Variants of a minibinder against an ABM domain-containing protein

The target was an ABM domain-containing protein from Actinomycetota, possibly a single domain of it. Its site consisted of short stretches of strand and neighbouring loops, and the binder was a helical protein of 83 residues.

Target sequence: MHTSVRKYKVDPEQMEELIRRVDETFAPRVEAMPGFVAYELLDCGYGIVLTITTCHDREAAERSVELAADFVGRELEGIEIERVEATIGEVAVSRALAEMLEPTRA

Starting binder sequence: MSVLERLIEAAFEIFAAYKKGELGDEPAEKFKEAYKESGLSAEEAKKLLKKNFKKLVKTNPKYKPKDIKKFLRFVNYLLKKFQ

Predicted complex (target, then binder):
């Protein structure tokens, strides 16, 4: 398994709208991607966002990065957002509980 | 440093961290404390911060005139968060 960690800076006043578009549009798209395992978006506050996408292999993780870049370029018109870092790593240790599948955001 | 100077400095530090893609949580605590101590309304604080950031843009090549709008939107967020 490989995980993509991406960091963005986002206009903090547009954070709620960003999260809504990600949840409604991007998350279903990346979930349907072959080799998908998990996706998380972290609102770190102060306009900083981390996204974590885990896939079966490195090629799938790389495709997820391209899918995200396409989403940002095509679907986030009017949102001030910039990717400032992207890193892919091999998952060496993994643990998860079913709570990961029950997002608390409405 | 005065309360107002601390407020200004903290706001600039948070925005500078944001522009680098870094989390500004430490200066955000300084901002929260100075804002509370200042007794300023959100409108008064925004006016003060706008005035001082415009001066900074004139003297610091890291910032461009278009950053004024971005800074003020960032200030709106901070003032709402810590009201």
């Amino acid at each position: 398994m490989h995980t993509s960690v991406r960091k963005y800076k986002v206009d903090p006043e547009q954070m709620e709208e960003l999260i809504r578009r990600v949840d409604e549009t991007f998350a279903p798209r990346v979930e349907a991607m072959p080799g998908f395992v998990a996706y998380e978006l972290l609102d770190c506050g102060y306009g900083i966002v981390l996204t974590i996408t885990t896939c079966h292999d490195r090629e799938a993780a790389e495709r997820s990065v391209e899918l995200a870049a396409d989403f940002v370029g095509r679907e986030l018109e009017g949102i001030e957002i910039e990717r400032v870092e992207a890193t892919i790593g091999e998952v060496a240790v993994s643990r998860a509980l079913a709570e990961m599948l029950e997002p608390t955001r409405a | 440093m005065s309360v107002l100077e601390r407020l200004i400095e903290a706001a600039f530090e948070i925005f500078a961290a944001y522009k680098k893609g870094e989390l500004g949580d430490e200066p955000a605590e300084k901002f929260k404390e100075a804002y509370k101590e200042s007794g300023l309304s959100a409108e008064e604080a925004k006016k003060l911060l706008k005035k001082n950031f415009k001066k900074l843009v004139k003297t610091n090549p890291k910032y461009k005139p278009k950053d004024i709008k971005k800074f003020l939107r960032f200030v709106n967020y901070l003032l709402k968060k810590f009201q």

On the target, K7, K9, V10, C44, G45 and I48 lay in strands, while D11, P12, E13, Y46, G47 and E80 lay in loops. The binder met them with helices 1, 2 and 4 and the loop after helix 1. However plausible, the structures and binding effects described here were computed, not measured. Each variant was made from the best design so far, called the parent, and compared with it.

The first variant was A28→F + R73→H. Binder A28, in helix 2, rested against target Y46, and R73, in helix 4, formed a salt bridge with target D11. By the prediction, the pair appeared to compromise binding severely, and it was dropped. No reliable bound structure emerged. Phenylalanine may have crowded Y46, and histidine, shorter and mostly uncharged, may have lost the salt bridge, but neither edit was tested alone.

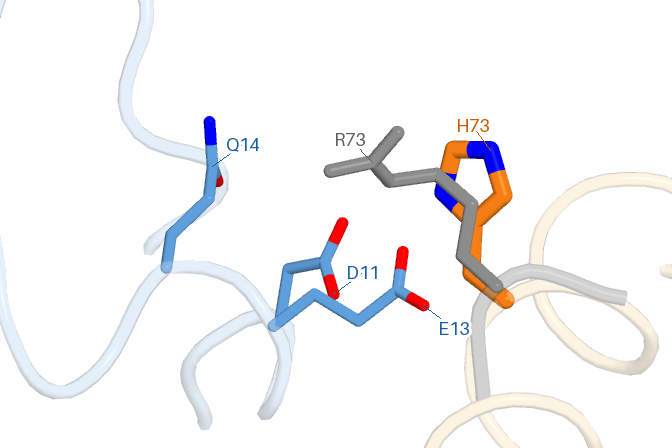
Binder R73→H beside target D11, E13 and Q14, with the old side chain gray, the new one orange and the target residues blue. Only one of the repeated predictions is pictured each time, with dashes for its possible hydrogen bonds; the discussion ignores those that don't recur across predictions.

Next came L23→P + A28→G. Binder L23 reached from the loop to target C44, Y46 and I48, while A28 touched Y46. The predicted effect on affinity was beneficial, and this variant became the parent. P23 made no lasting contact and G28 only grazed Y46, but binder I14 now lay against that tyrosine. The salt bridge from binder K80 to target E13 was lost. A stiffer loop and smaller side chains may have let Y46 settle against helix 1, though the credit could not be divided.

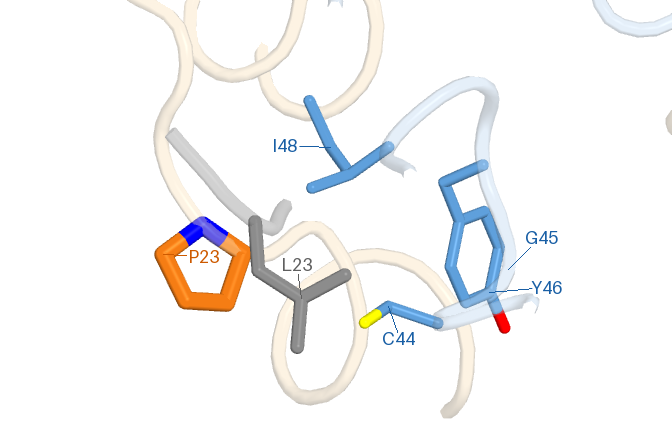
Binder L23→P with target C44, G45, Y46 and I48.

F74→I + Y77→I replaced two aromatic residues of helix 4. Both touched target P12 and Y46, and Y77 also hydrogen-bonded to the Y46 backbone. Predicted binding went down sharply, and the parent was kept. The binder could not be placed with confidence. Isoleucine has neither a flat ring nor a hydroxyl, so lost packing, a lost hydrogen bond or both could have been responsible.

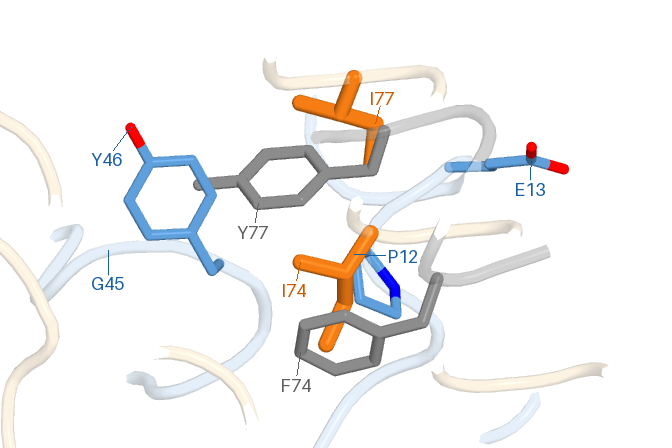
Binder F74→I + Y77→I with target P12, E13, G45 and Y46.

E29→R reversed the charge of a helix 2 residue that only brushed target Y46. In the model, the edit appeared to be neutral, and it was not retained. Arginine found no consistent partner on the target, which suggested that charge mattered little here.

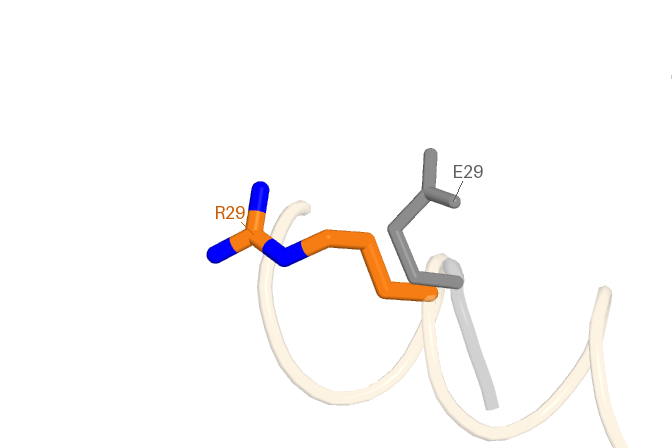
Binder E29→R, with no target residue close enough to be drawn.

In K19→R + L78→P, the first residue, in helix 1, hydrogen-bonded through its backbone to target K9, and the second, in helix 4, leaned on target Y46. The expected effect on affinity was detrimental, so the parent stood. R19 kept the backbone bond, but P78 lost steady contact with Y46, as did binder F74. Binder K70 lost its salt bridge to target E80 and binder N76 its hydrogen bond to target E13, although K80 paired with E13 again. Proline, which lacks a backbone amide hydrogen, may have distorted helix 4.

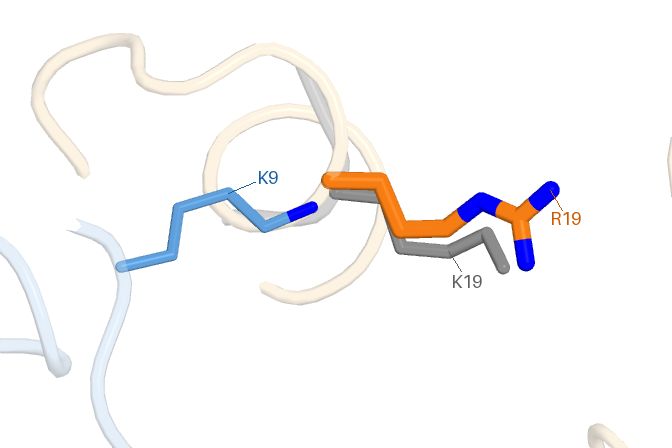
Binder K19→R with target K9.

K19→R was then made alone, at the same backbone contact with target K9. Computed binding stayed about level, and the edit was not kept. The bond to K9 persisted, as a backbone interaction can when the side chain changes, while the bond from binder N76 to target E13 disappeared. This pointed to L78→P as the cause of the preceding decline.

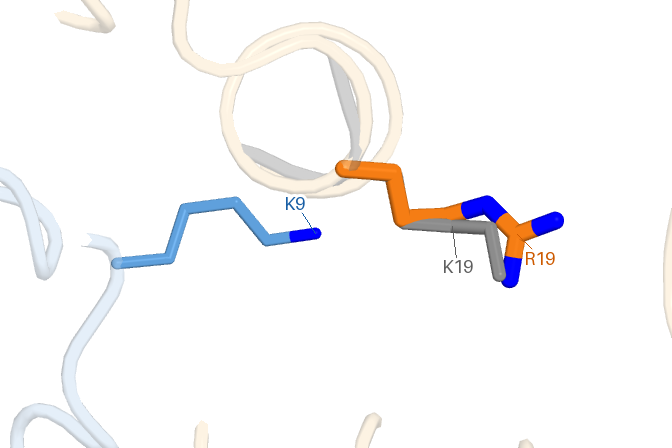
Binder K19→R, as a single edit, with target K9.

K81→M altered a helix 4 residue that lay along target Y46. The prediction showed no clear effect on binding, and the parent was unchanged. Methionine touched Y46 too, probably standing in for the hydrocarbon stem of lysine. Elsewhere, binder P23 gained contact with target I48, and N76 lost its hydrogen bond to target E13.

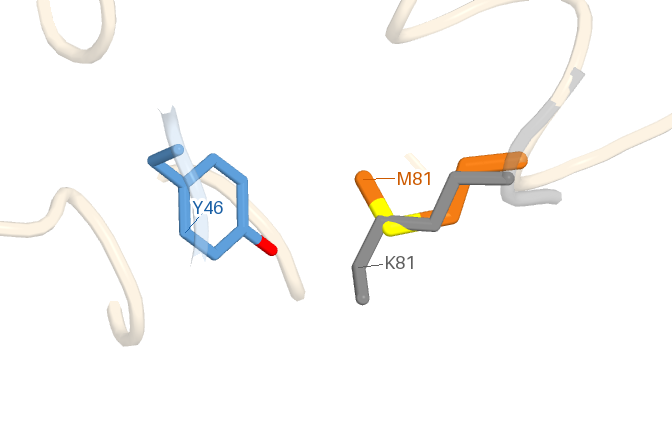
Binder K81→M with target Y46.

E22→N + L78→A changed a loop residue that skimmed target I48 and the leucine resting on target Y46. The modelled effect on affinity was strongly detrimental, and both edits were discarded. No dependable complex was obtained. Alanine may have left a gap beside Y46, but the earlier proline variant had also lost this contact at a smaller cost, so E22→N may have contributed.

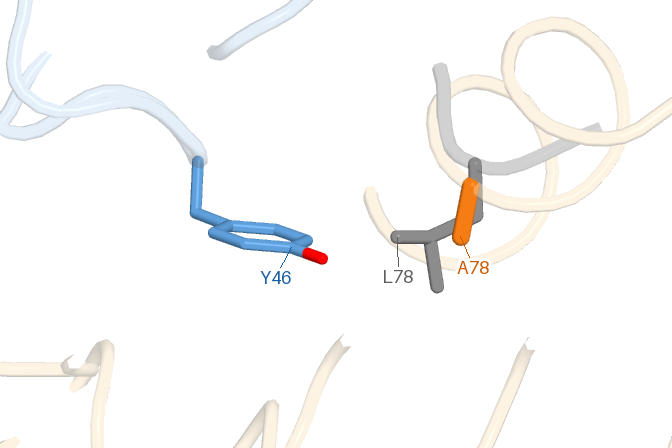
Binder L78→A with target Y46.

F74→M exchanged a helix 4 ring, in contact with target P12 and Y46, for a flexible nonpolar chain. Predicted binding went up, and the variant became the parent. M74 retained P12 but not Y46, and binder R73 no longer lay against target E13. Across the interface, binder Y18 gained contact with target I48, and P23 with target C44 and I48. The more pliable side chain may have allowed the binder to sit closer to those strand residues.

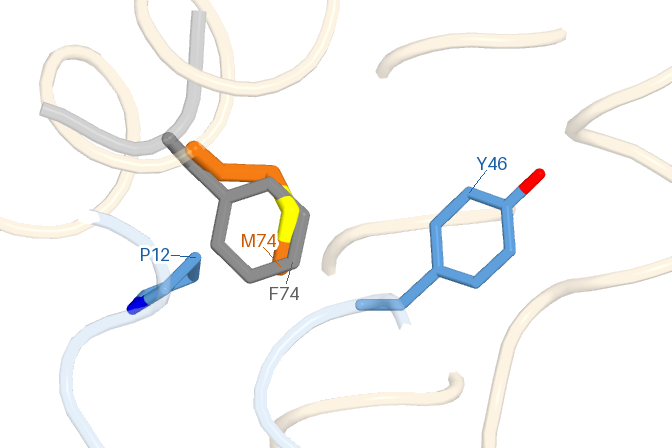
Binder F74→M with target P12 and Y46.

D25→E lengthened an acidic residue of helix 2 at the fringe of target Y46. As computed, it appeared neutral for binding and was not carried forward. E25 remained just as marginal. A salt bridge formed between binder E22 and target K7, but exposed charge pairs often contribute little, which may explain the lack of benefit.

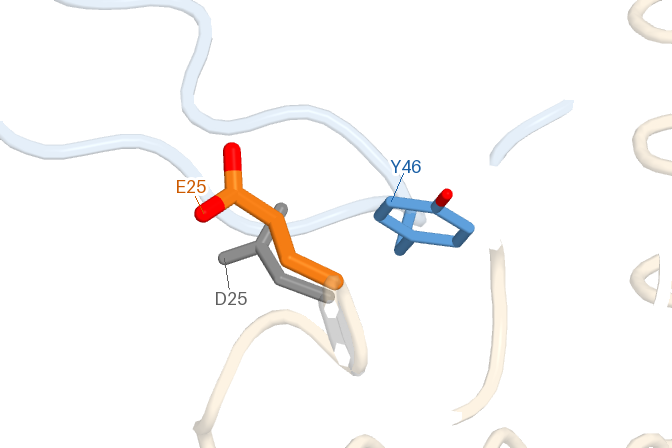
Binder D25→E with target Y46.

K54→I + P65→E involved positions in helices 3 and 4, neither in regular contact with the target. Little or no effect on affinity was expected, and the parent remained. The new residues also stayed clear of the target. Binder M74 gained contact with target Y46, without evident advantage.

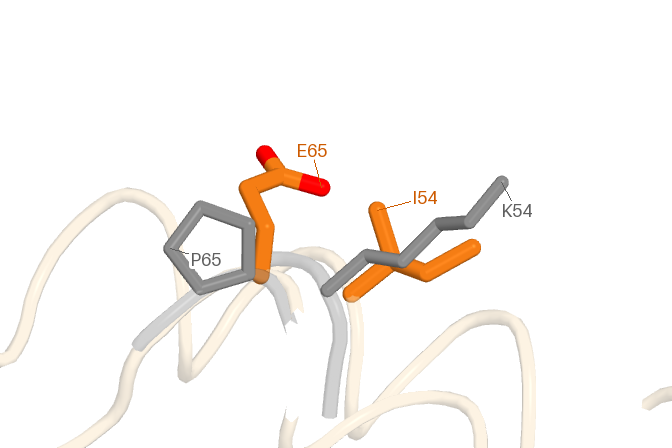
Binder K54→I + P65→E, with no target residue near enough to be drawn.

In G24→L + Y77→E, the loop glycine had scarcely met target Y46, whereas the tyrosine lay against target P12 and Y46 and bonded to the Y46 backbone. Modelled binding fell steeply, and the variant was set aside. Its bound position was too uncertain to assign contacts. Glutamate would have removed the ring and brought negative charge near target D11 and E13, though leucine might also have strained the loop.

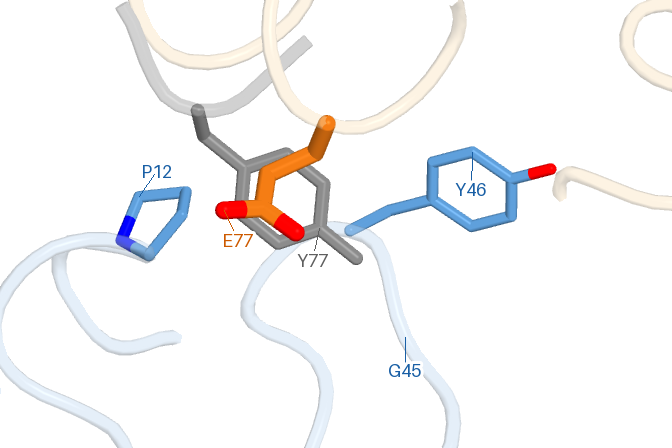
Binder Y77→E with target P12, G45 and Y46.

K30→R preserved the charge at a helix 2 position with no stable target contact. According to the prediction, it left binding much as it was, and it was not adopted. Arginine did not engage the target either, which probably accounted for the result.

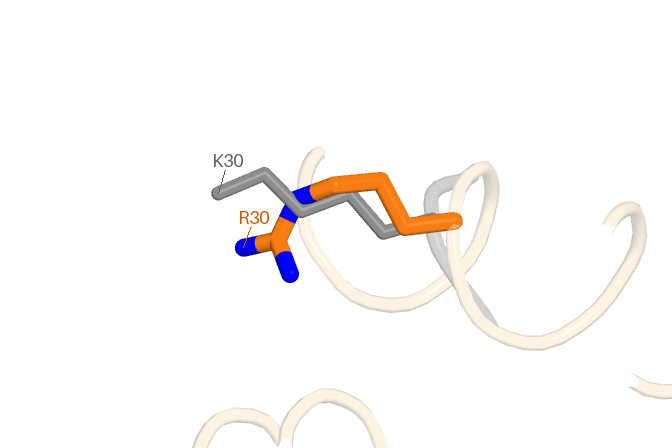
Binder K30→R, with no target residue close enough to be shown.

G24→S + Y77→T put small polar residues in place of the glycine grazing target Y46 and the tyrosine holding target P12 and Y46. The predicted effect on affinity was severely detrimental, and the parent was retained. S24 still only grazed Y46. T77 touched target P12 and E13 but lost both the packing and the hydrogen bond with Y46. Binder P23 parted from target C44, and binder K81 from Y46, while M74 gained contact with Y46 and R73 traded its salt bridge with target E80 for one with E13. Threonine was probably too short to replace tyrosine, although the loop edit could not be excluded as a cause.

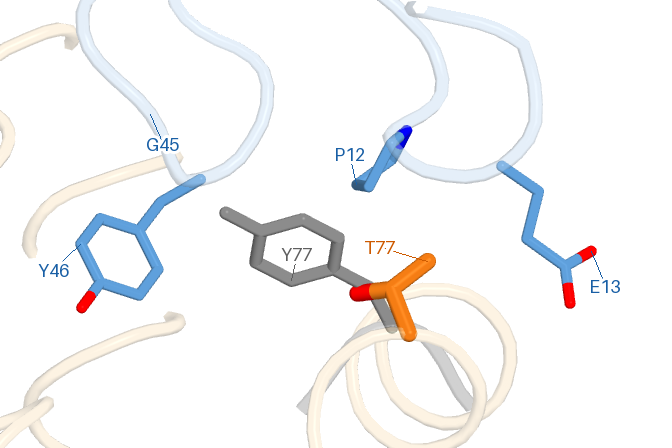
Binder Y77→T with target P12, E13, G45 and Y46.

N52→A trimmed a helix 3 residue that had no persistent partner on the target. Computed binding held roughly steady, and the edit was left out. Alanine likewise lay outside the interface.

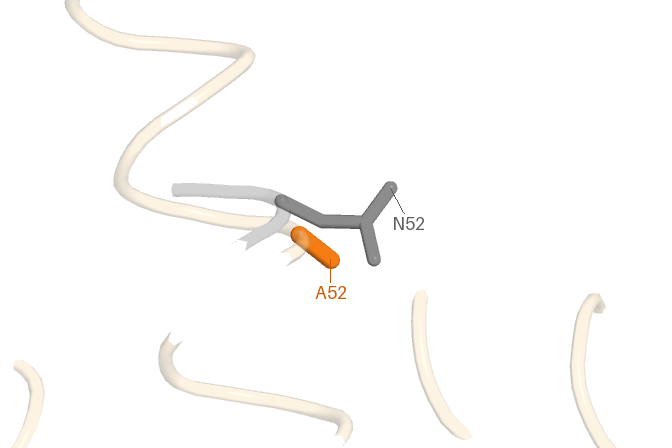
Binder N52→A, with no target residue near enough to be shown.

F12→I + F71→G removed rings from helices 1 and 4, neither of which steadily touched the target. In the model, the pair appeared to be neutral, and the parent stood. Neither replacement engaged the target. Glycine often destabilizes a helix, so unchanged predicted binding did not establish that the fold was equally stable.

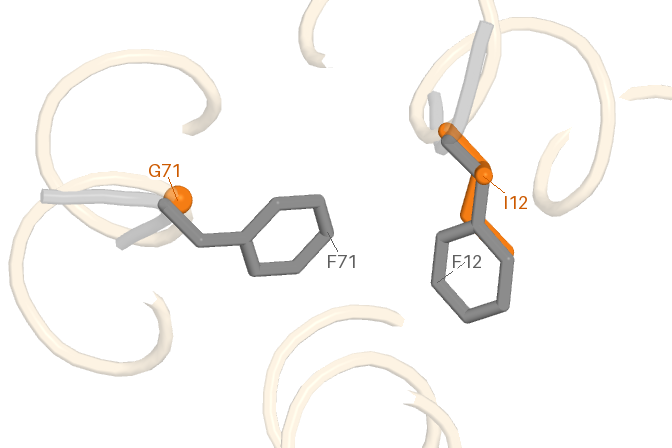
Binder F12→I + F71→G, with no target residue close enough to be drawn.

The best design overall carried L23→P + A28→G + F74→M. It was predicted to bind far better than the starting design, and its interface was modelled with confidence.

Final binder sequence: MSVLERLIEAAFEIFAAYKKGEPGDEPGEKFKEAYKESGLSAEEAKKLLKKNFKKLVKTNPKYKPKDIKKFLRMVNYLLKKFQ

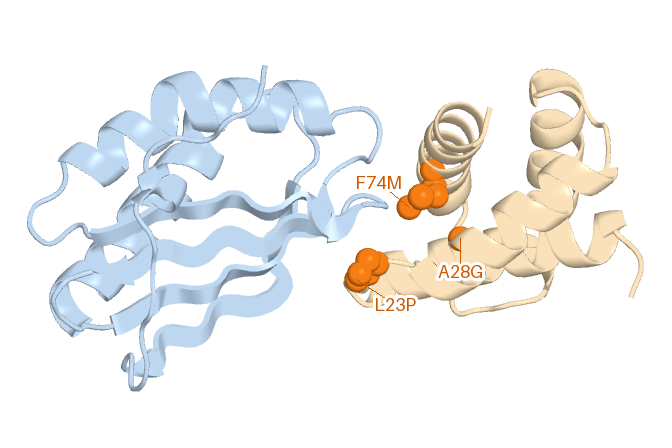
The whole final complex, with the target pale blue, the binder pale orange and the side chains that differ from the start as orange spheres.

The predictions favored a binder that covered target P12 and Y46 with nonpolar surface and hydrogen-bonded to the nearby backbone. Binder Y77 did both, and Y18 similarly lay over target K9, V10, P12, G47 and I48 while bonding to the V10 backbone, although Y18 was never varied. Binder I14, L78 and K81 completed the surroundings of Y46, with methionine serving about as well at 81. Methionine was preferred to phenylalanine at 74, and P23 with G28 to the original leucine and alanine. At the rim, the backbone of binder K19 and G21 bonded to target K9 and K7, basic K70 and R73 met target E80, R73 also paired with target D11, and polar N76 bonded to target E13.

The predictions disfavored every variant that replaced binder Y77 or L78, as well as a bulky residue at 28 combined with histidine at 73, though all of these came as paired edits. Changes away from the interface brought no clear gain. On balance, they favored keeping the binder's interface tyrosines and L78, leaving room for target Y46, and avoiding proline in the contacting stretch of helix 4.